Q: What is the target, and where does the binder sit?
Target sequence: MSSEELARHIIEYAQEKKGHQIVLMNISKLTTIADYFVIVTGDSPTQVKAISDHIDDELRDLGVRSRHKEGYQFLNWVLLDYVDVIVHVLQPHTREFYAIERLWADAEMEYITEEVA
Starting 71-residue minibinder: SYNPERSLLFIQIFIYVLAENPKPEGQKEFFLEFIDYFLEKLEKLKKDKEVKERVEKFEKKLKKFKKKLEQ

The predicted pose of the binder on its target:
Amino acid sequence: MSSEELARHIIEYAQEKKGHQIVLMNISKLTTIADYFVIVTGDSPTQVKAISDHIDDELRDLGVRSRHKEGYQFLNWVLLDYVDVIVHVLQPHTREFYAIERLWADAEMEYITEEVA
Amino acid sequence: SYNPERSLLFIQIFIYVLAENPKPEGQKEFFLEFIDYFLEKLEKLKKDKEVKERVEKFEKKLKKFKKKLEQ
Repeated sequence: MSSEELARHIIEYAQEKKGHQIVLMNISKLTTIADYFVIVTGDSPTQVKAISDHIDDELRDLGVRSRHKEGYQFLNWVLLDYVDVIVHVLQPHTREFYAIERLWADAEMEYITEEVA
Repeated sequence: SYNPERSLLFIQIFIYVLAENPKPEGQKEFFLEFIDYFLEKLEKLKKDKEVKERVEKFEKKLKKFKKKLEQ
């Protein structure tokens, strides 16, 4: 599975749990850390948990496991590390305040359209 | 499996966020809890000679942020 295919799966899984304001950032030309960041907003700690768990569970069913998970005990900002793709799931206040995409502002960005279910 | 470089990546991102937003009103407790969490992780990483210097640098920065937030 390519890193872009992996990122597309993650985006779909996030949307299934009502994750929104989703941005796909291609950072592969800027750093060797990963190929993509996927940034997702969840409206509450409960929703951040639901999004994070769903991504983990669905990818596990495909034989893909996170290498690291950070922030899960706080649920304001959860990081899921899939090596080539790093997922950030944040509450709105945390998302706006930290503006993670600003750290890699030169990245190619795709803003995922919020579709009606 | 444990990877100190991946742990340092997230800590580096967090330090950048703190430097950009030194007075996170309304989220002080969240920052203090995350700082303590990362200080604990950095303590475990000190034994890795390859990253020790960066670990000590990050630890110093996080302790300074913690002190400012507690004021």

A: It is the ribosomal silencing factor RsfS from Calditrichota. The site spans strands bearing Glu70, Trp77, Leu79 and Asp81, loops bearing Ile33 and Phe74, and helices bearing His93, Phe97, Tyr98 and Leu103. All structures and outcomes here come from computation, not experiment.

Q: The first trial is Tyr16→Pro, in the binder's first helix, where tyrosine rests against target Leu103. How is it predicted to fare against the starting design?

A: Worse, so the start remains the working design. No reliable pose emerges. Proline lacks a backbone NH and probably disrupts the helix.

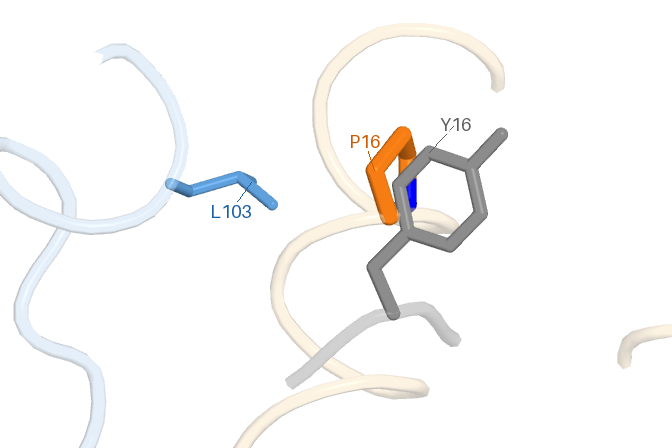
Tyr16→Pro beside target Leu103, with the old side chain gray, the new one orange and target residues blue. Dashes in these pictures mark polar contacts in a single prediction; the discussion ignores those that don't recur across predictions.

Q: Next is Lys28→Arg/Phe30→Glu/Phe34→Met, in the binder's second helix. Lys28 has no stable contact, Phe30 grazes target Asn76, and Phe34 lies against target Gly71 and Phe74. Keep or toss?

A: Keep; predicted binding improves, and all three enter the working design. Glu30 hydrogen-bonds to target Asn76, His93 and Thr94, Met34 meets Phe74 and Tyr98, and Arg28 stays uninvolved. Glutamate plausibly suits that polar patch, though no replacement is tested alone.

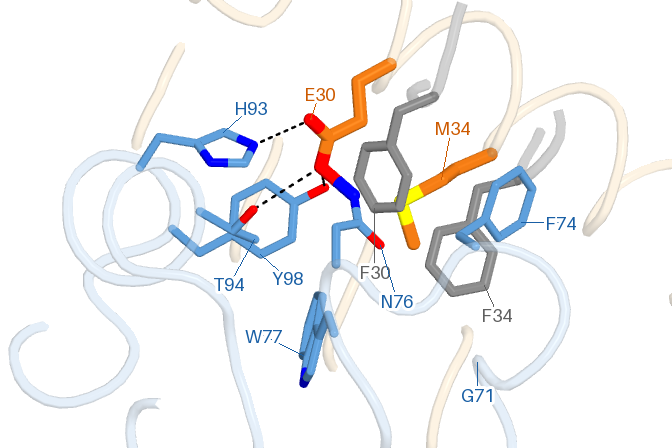
Phe30→Glu and Phe34→Met among target Phe74, Asn76, His93, Thr94 and Tyr98.

Q: Should I prioritize Ser1→Asn/Glu20→Pro/Tyr37→Trp? Ser1 brushes target Arg67, Glu20 brushes Arg102 and Leu103, and second-helix Tyr37 hydrogen-bonds to Glu70 while touching Gln73 and Phe74.

A: No; predicted binding falls sharply. The complex has no dependable pose. Proline may distort the end of the first helix, and tryptophan lacks tyrosine's hydroxyl, but their effects cannot be separated.

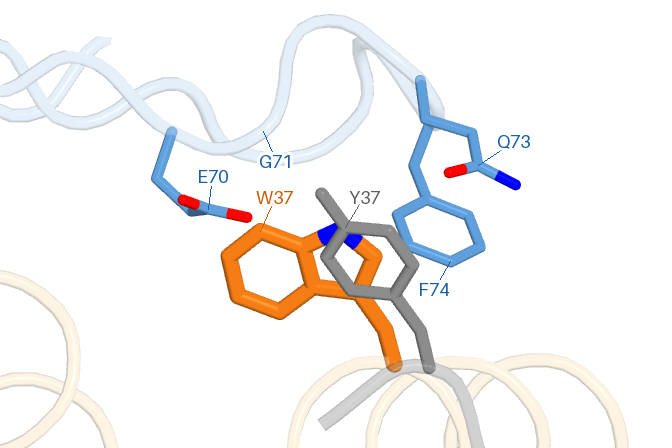
Tyr37→Trp overlaid on the working design's pose, near target Glu70, Gln73 and Phe74.

Q: Would Val17→Leu/Glu33→Ile be a gain or a loss? First-helix Val17 contacts target Trp77 and Tyr98, and second-helix Glu33 contacts Phe74.

A: A predicted loss. Leu17 also reaches target Ile100 and Leu103, while Ile33 on the binder still touches Phe74. The added contacts do not explain the decline, though leucine might crowd its position.

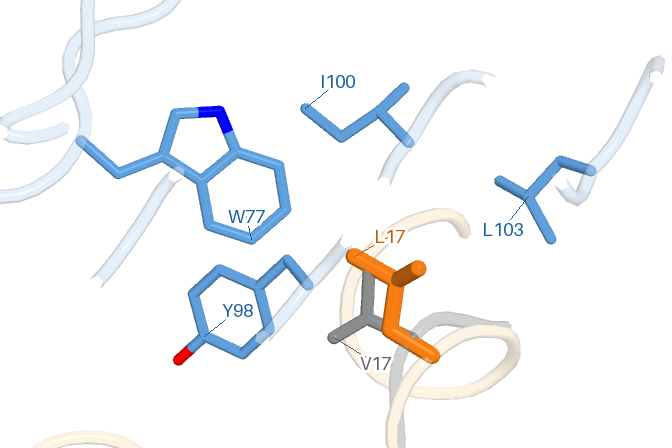
Val17→Leu among target Trp77, Tyr98, Ile100 and Leu103.

Q: Second-helix Phe31 leans on target Tyr98. Up, down, or flat: predicted binding after Phe31→Val?

A: Up, and it joins the working design. Val31 touches target Phe97 instead, and binder Val17 now reaches Leu103. A smaller side chain may let the binder settle more comfortably against these hydrophobic residues.

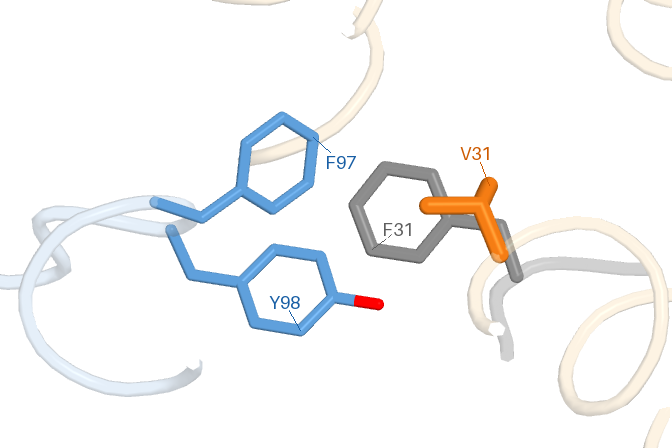
Phe31→Val beside target Phe97 and Tyr98.

Q: First-helix Phe14 touches target Tyr98, Glu30 hydrogen-bonds to His93, and Tyr37 to Glu70. Is Phe14→Leu/Glu30→Gln/Tyr37→Trp predicted to be the better binder?

A: No, it is predicted to be far worse. Leu14 still meets target Tyr98 and Trp37 still meets Gln73 and Phe74, but both hydrogen bonds disappear. Their loss may contribute. Trp37 has now appeared in two steep declines, though never alone.

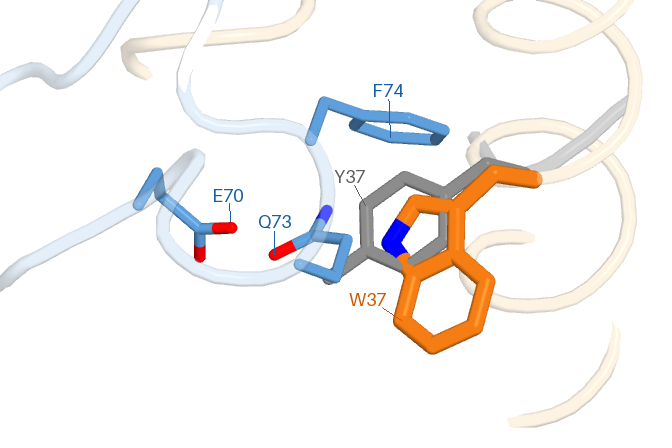
Tyr37→Trp beside target Glu70, Gln73 and Phe74.

Q: Arg6, early in the first helix, forms a salt bridge with target Asp81. How is Arg6→Gln predicted to compare with the working design?

A: It fares far worse. Gln6 lies against target Arg67 and His68, and the bridge is gone. Shorter and uncharged, glutamine apparently cannot replace this electrostatic anchor.

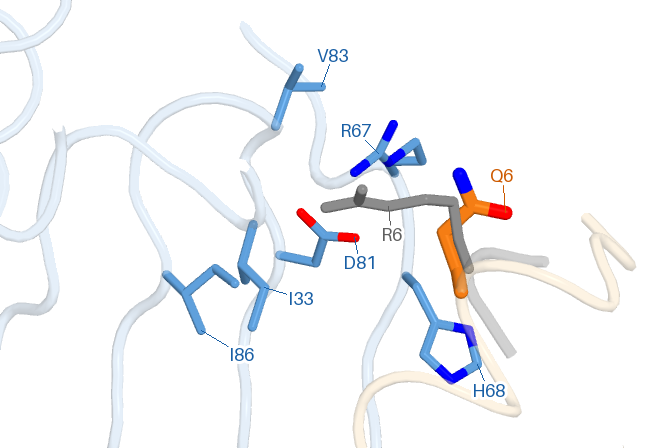
Arg6→Gln near target Arg67, His68 and Asp81.

Q: Tyr16 still rests on target Leu103. Tyr16→Phe: keep or toss?

A: Either; predicted binding is about the same, and the working design retains tyrosine. Phe16 makes the same contact, suggesting that the hydroxyl contributes little.

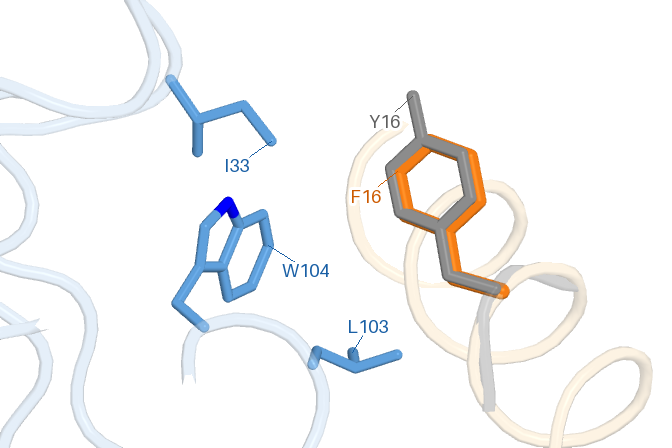
Tyr16→Phe near target Ile33, Leu103 and Trp104.

Q: Should I prioritize Asn3→Arg/Leu9→Lys/Pro24→Ala? Asn3, in a loop, has no lasting contact, first-helix Leu9 touches target Asp81 and Ile86, and Pro24, between the helices, touches Phe97.

A: No; expected binding falls. Arg3 stays free and Ala24 retains the contact with target Phe97. Lys9 forms a salt bridge with Asp81, but binder Arg6 loses its own and sits near the target's positively charged Arg67. Lysine may be competing for the same acid. Binder Glu30 also loses its bond to target His93.

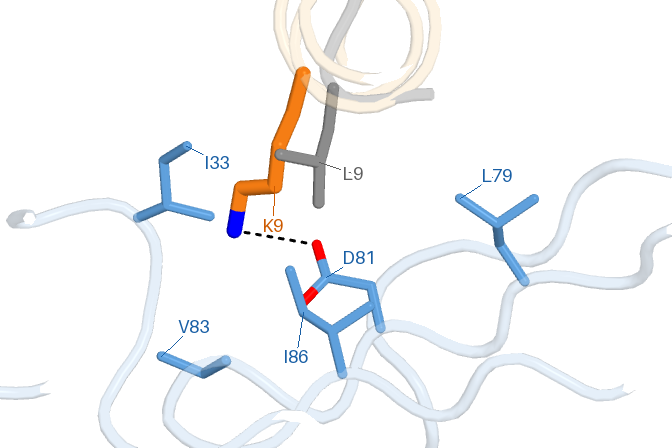
Leu9→Lys among target Ile33, Asp81 and Ile86.

Q: Would Arg6→Leu/Leu9→Val/Leu18→Val be a gain or a loss? In this first helix, Arg6 pairs with target Asp81, Leu9 touches Asp81 and Ile86, and Leu18 skims Tyr98.

A: A large predicted loss, with no trustworthy pose. Removing arginine's charge is a likely cause, given the glutamine result, and the valines may also weaken the helix.

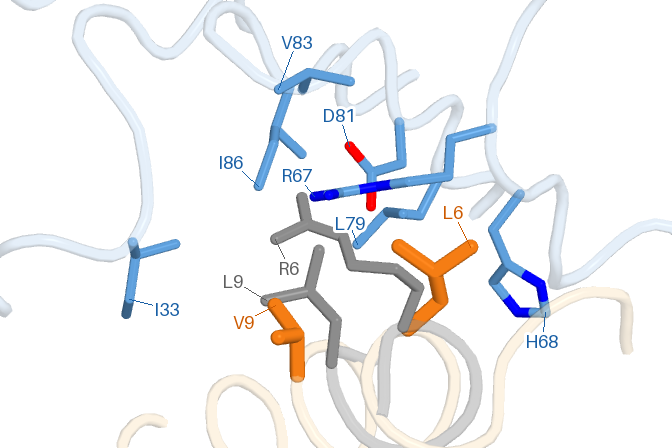
Arg6→Leu and Leu9→Val near target Ile33, Asp81 and Ile86.

Q: Gln27, in the loop before the second helix, touches target Phe97. Up, down, or flat: modelled binding after Gln27→Glu?

A: Flat, so glutamine stays. Glu27 keeps that contact, and its similar shape seems sufficient despite the added charge.

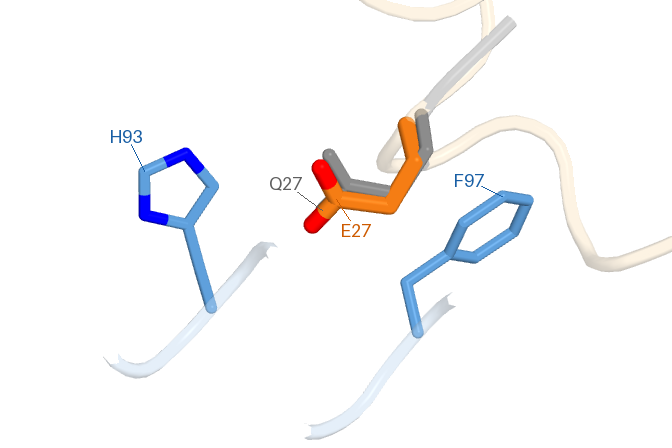
Gln27→Glu beside target His93 and Phe97.

Q: First-helix Phe10 lies across target Glu70, Trp77 and Leu79, and Glu30 bonds to His93. Is Phe10→Val/Glu30→Ile predicted to bind better?

A: No, much worse, and its placement is uncertain. Valine probably cannot cover the strand surface as the ring does, and isoleucine's side chain cannot hydrogen-bond. Either could be responsible.

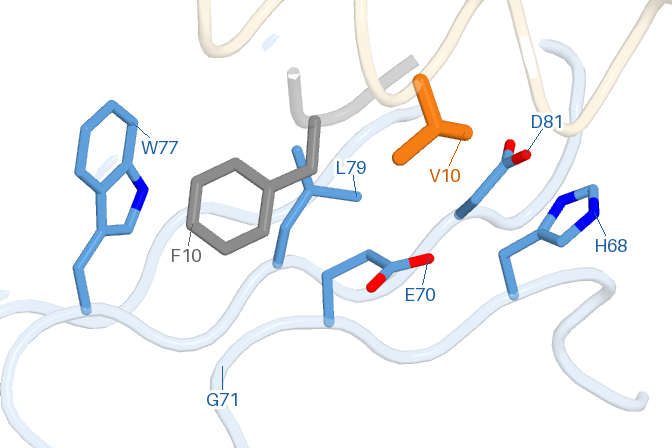
Phe10→Val near target Glu70, Trp77 and Leu79.

Q: First-helix Gln12 grazes target Ile33, Gln27 touches Phe97, and Glu30 bonds to His93. How is Gln12→Glu/Gln27→Glu/Glu30→Leu predicted to fare?

A: It fares worse. Glu12 makes no steady contact, Glu27 hydrogen-bonds to target Thr94, and Leu30 rests on Phe74 and Asn76. Since Gln27→Glu alone is neutral, and every variant giving up Glu30 declines, losing that acid is a reasonable but unproven explanation.

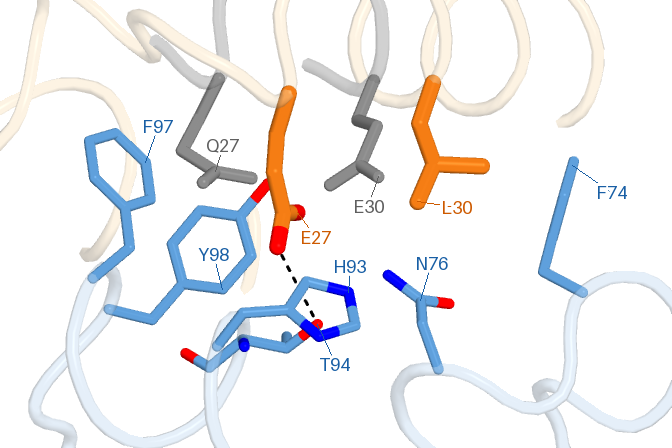
Gln27→Glu and Glu30→Leu near target Phe74, Asn76, His93 and Thr94.

Q: Val17 now contacts target Trp77, Tyr98, Ile100 and Leu103, while Pro22, in the following loop, has no stable partner. Val17→Ala/Pro22→Gln: keep or toss?

A: Keep; computed binding improves, and both go into the working design. Ala17 touches only target Tyr98 and Gln22 stays free, but binder Leu18 and Glu20 now settle against Tyr98 and Leu103, respectively. Alanine may allow a closer approach, consistent with the earlier leucine result, although the loop change could also help.

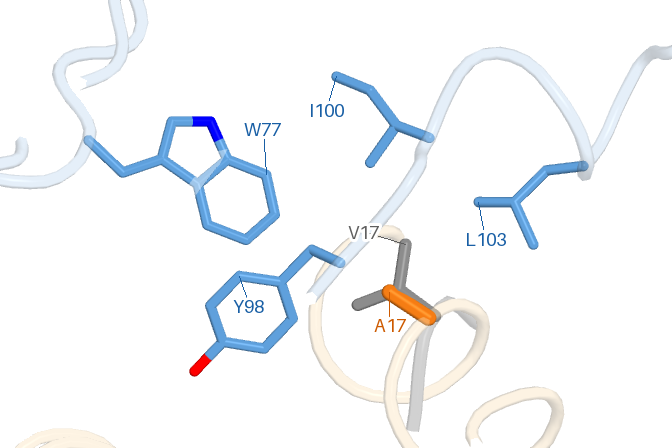
Val17→Ala among target Trp77, Tyr98, Ile100 and Leu103.

Q: Should I prioritize Ile13→Arg/Ala17→Leu? First-helix Ile13 contacts target Trp77 and His88, and Ala17 contacts Tyr98.

A: No; predicted binding drops steeply, and no convincing pose forms. Arginine would probably bury a charge in a largely hydrophobic patch, while leucine restores bulk where little seems to fit.

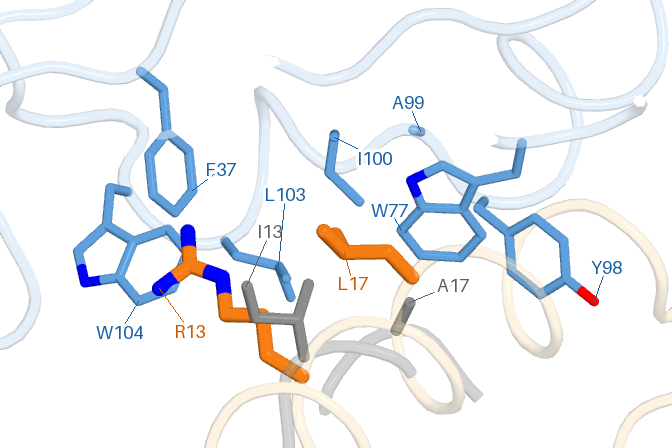
Ile13→Arg and Ala17→Leu overlaid on the working design's pose, near target Phe37, Trp77, Tyr98 and Leu103.

Q: Would Asn3→Ala/Ile13→Phe/Phe38→Tyr be a gain or a loss? Asn3 now brushes target Arg67, Ile13 touches Trp77 and His88, and second-helix Phe38 grazes Glu70.

A: A predicted gain, and all three enter the working design. Phe13 spreads across target Ile33, Phe37, Trp77, Leu79, Ile86 and His88. Tyr38 hydrogen-bonds to target Glu70 as binder Tyr37 loses that bond, and Ala3 has no steady contact. Fuller hydrophobic packing is a plausible cause, but the new hydroxyl may share the credit.

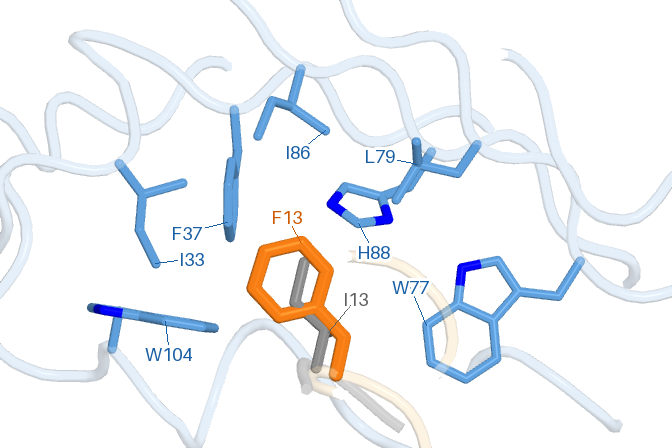
Ile13→Phe among target Ile33, Phe37, Trp77, Leu79, Ile86 and His88.

Q: First-helix Ser7 and Glu20 touch target His68 and Leu103, respectively, and third-helix Lys68 has no regular contact. Up, down, or flat: expected binding after Ser7→Ala/Glu20→Ala/Lys68→Ile?

A: Flat, so the working design stands. Both alanines only skim their former partners, and Ile68 remains uninvolved. These contacts appear to matter little.

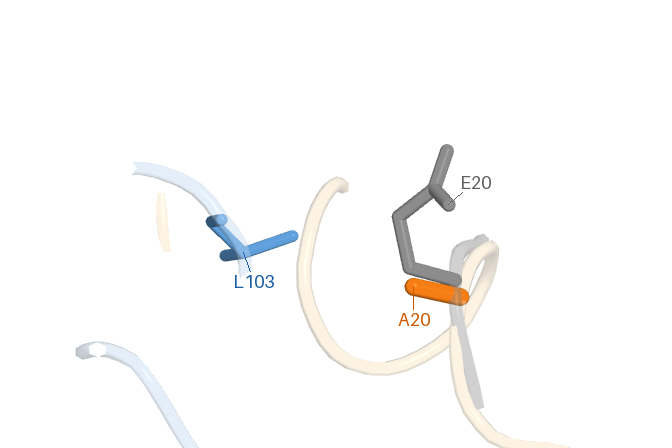
Glu20→Ala beside target Leu103.

Q: Which design is best overall?

A: The one carrying Asn3→Ala/Ile13→Phe/Val17→Ala/Pro22→Gln/Lys28→Arg/Phe30→Glu/Phe31→Val/Phe34→Met/Phe38→Tyr. It is predicted to bind far better than the start, with a confidently modelled interface.
Final sequence: SYAPERSLLFIQFFIYALAENQKPEGQREEVLEMIDYYLEKLEKLKKDKEVKERVEKFEKKLKKFKKKLEQ

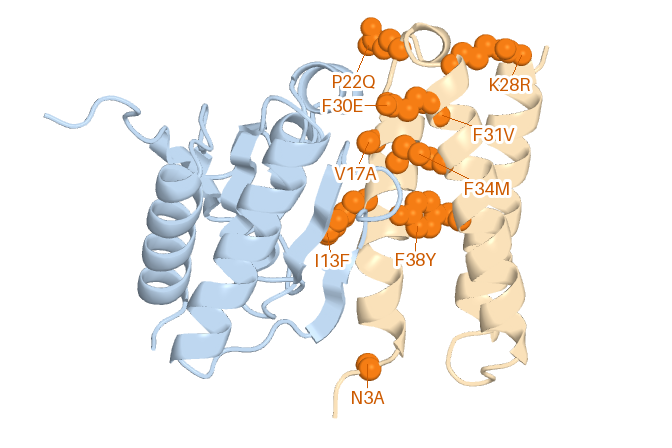
The final complex, with the target pale blue, the binder pale orange and side chains that differ from the start as orange spheres.

Q: What does this target want from a binder?

A: In the first helix, the predictions favor Arg6 paired with target Asp81, and aromatic rings at binder positions 10 and 13 covering the hydrophobic surface around target Trp77 and Leu79. Either tyrosine or phenylalanine serves at 16. Smaller side chains are favored at 17 and 31, beside target Tyr98 and Phe97.

In the second helix, they favor Glu30 bonding to target Asn76 and His93, Met34 and Tyr37 against Phe74, and Tyr38 and Lys41 engaging Glu70. Lys41 is never varied, and most other preferences rest on combined replacements.

The clearest things to avoid are removing Arg6 and putting proline within the first helix. More tentatively, the predictions disfavor a positive charge at binder position 9 or 13, valine at 10, leucine at 17, an uncharged residue at 30 and tryptophan at 37.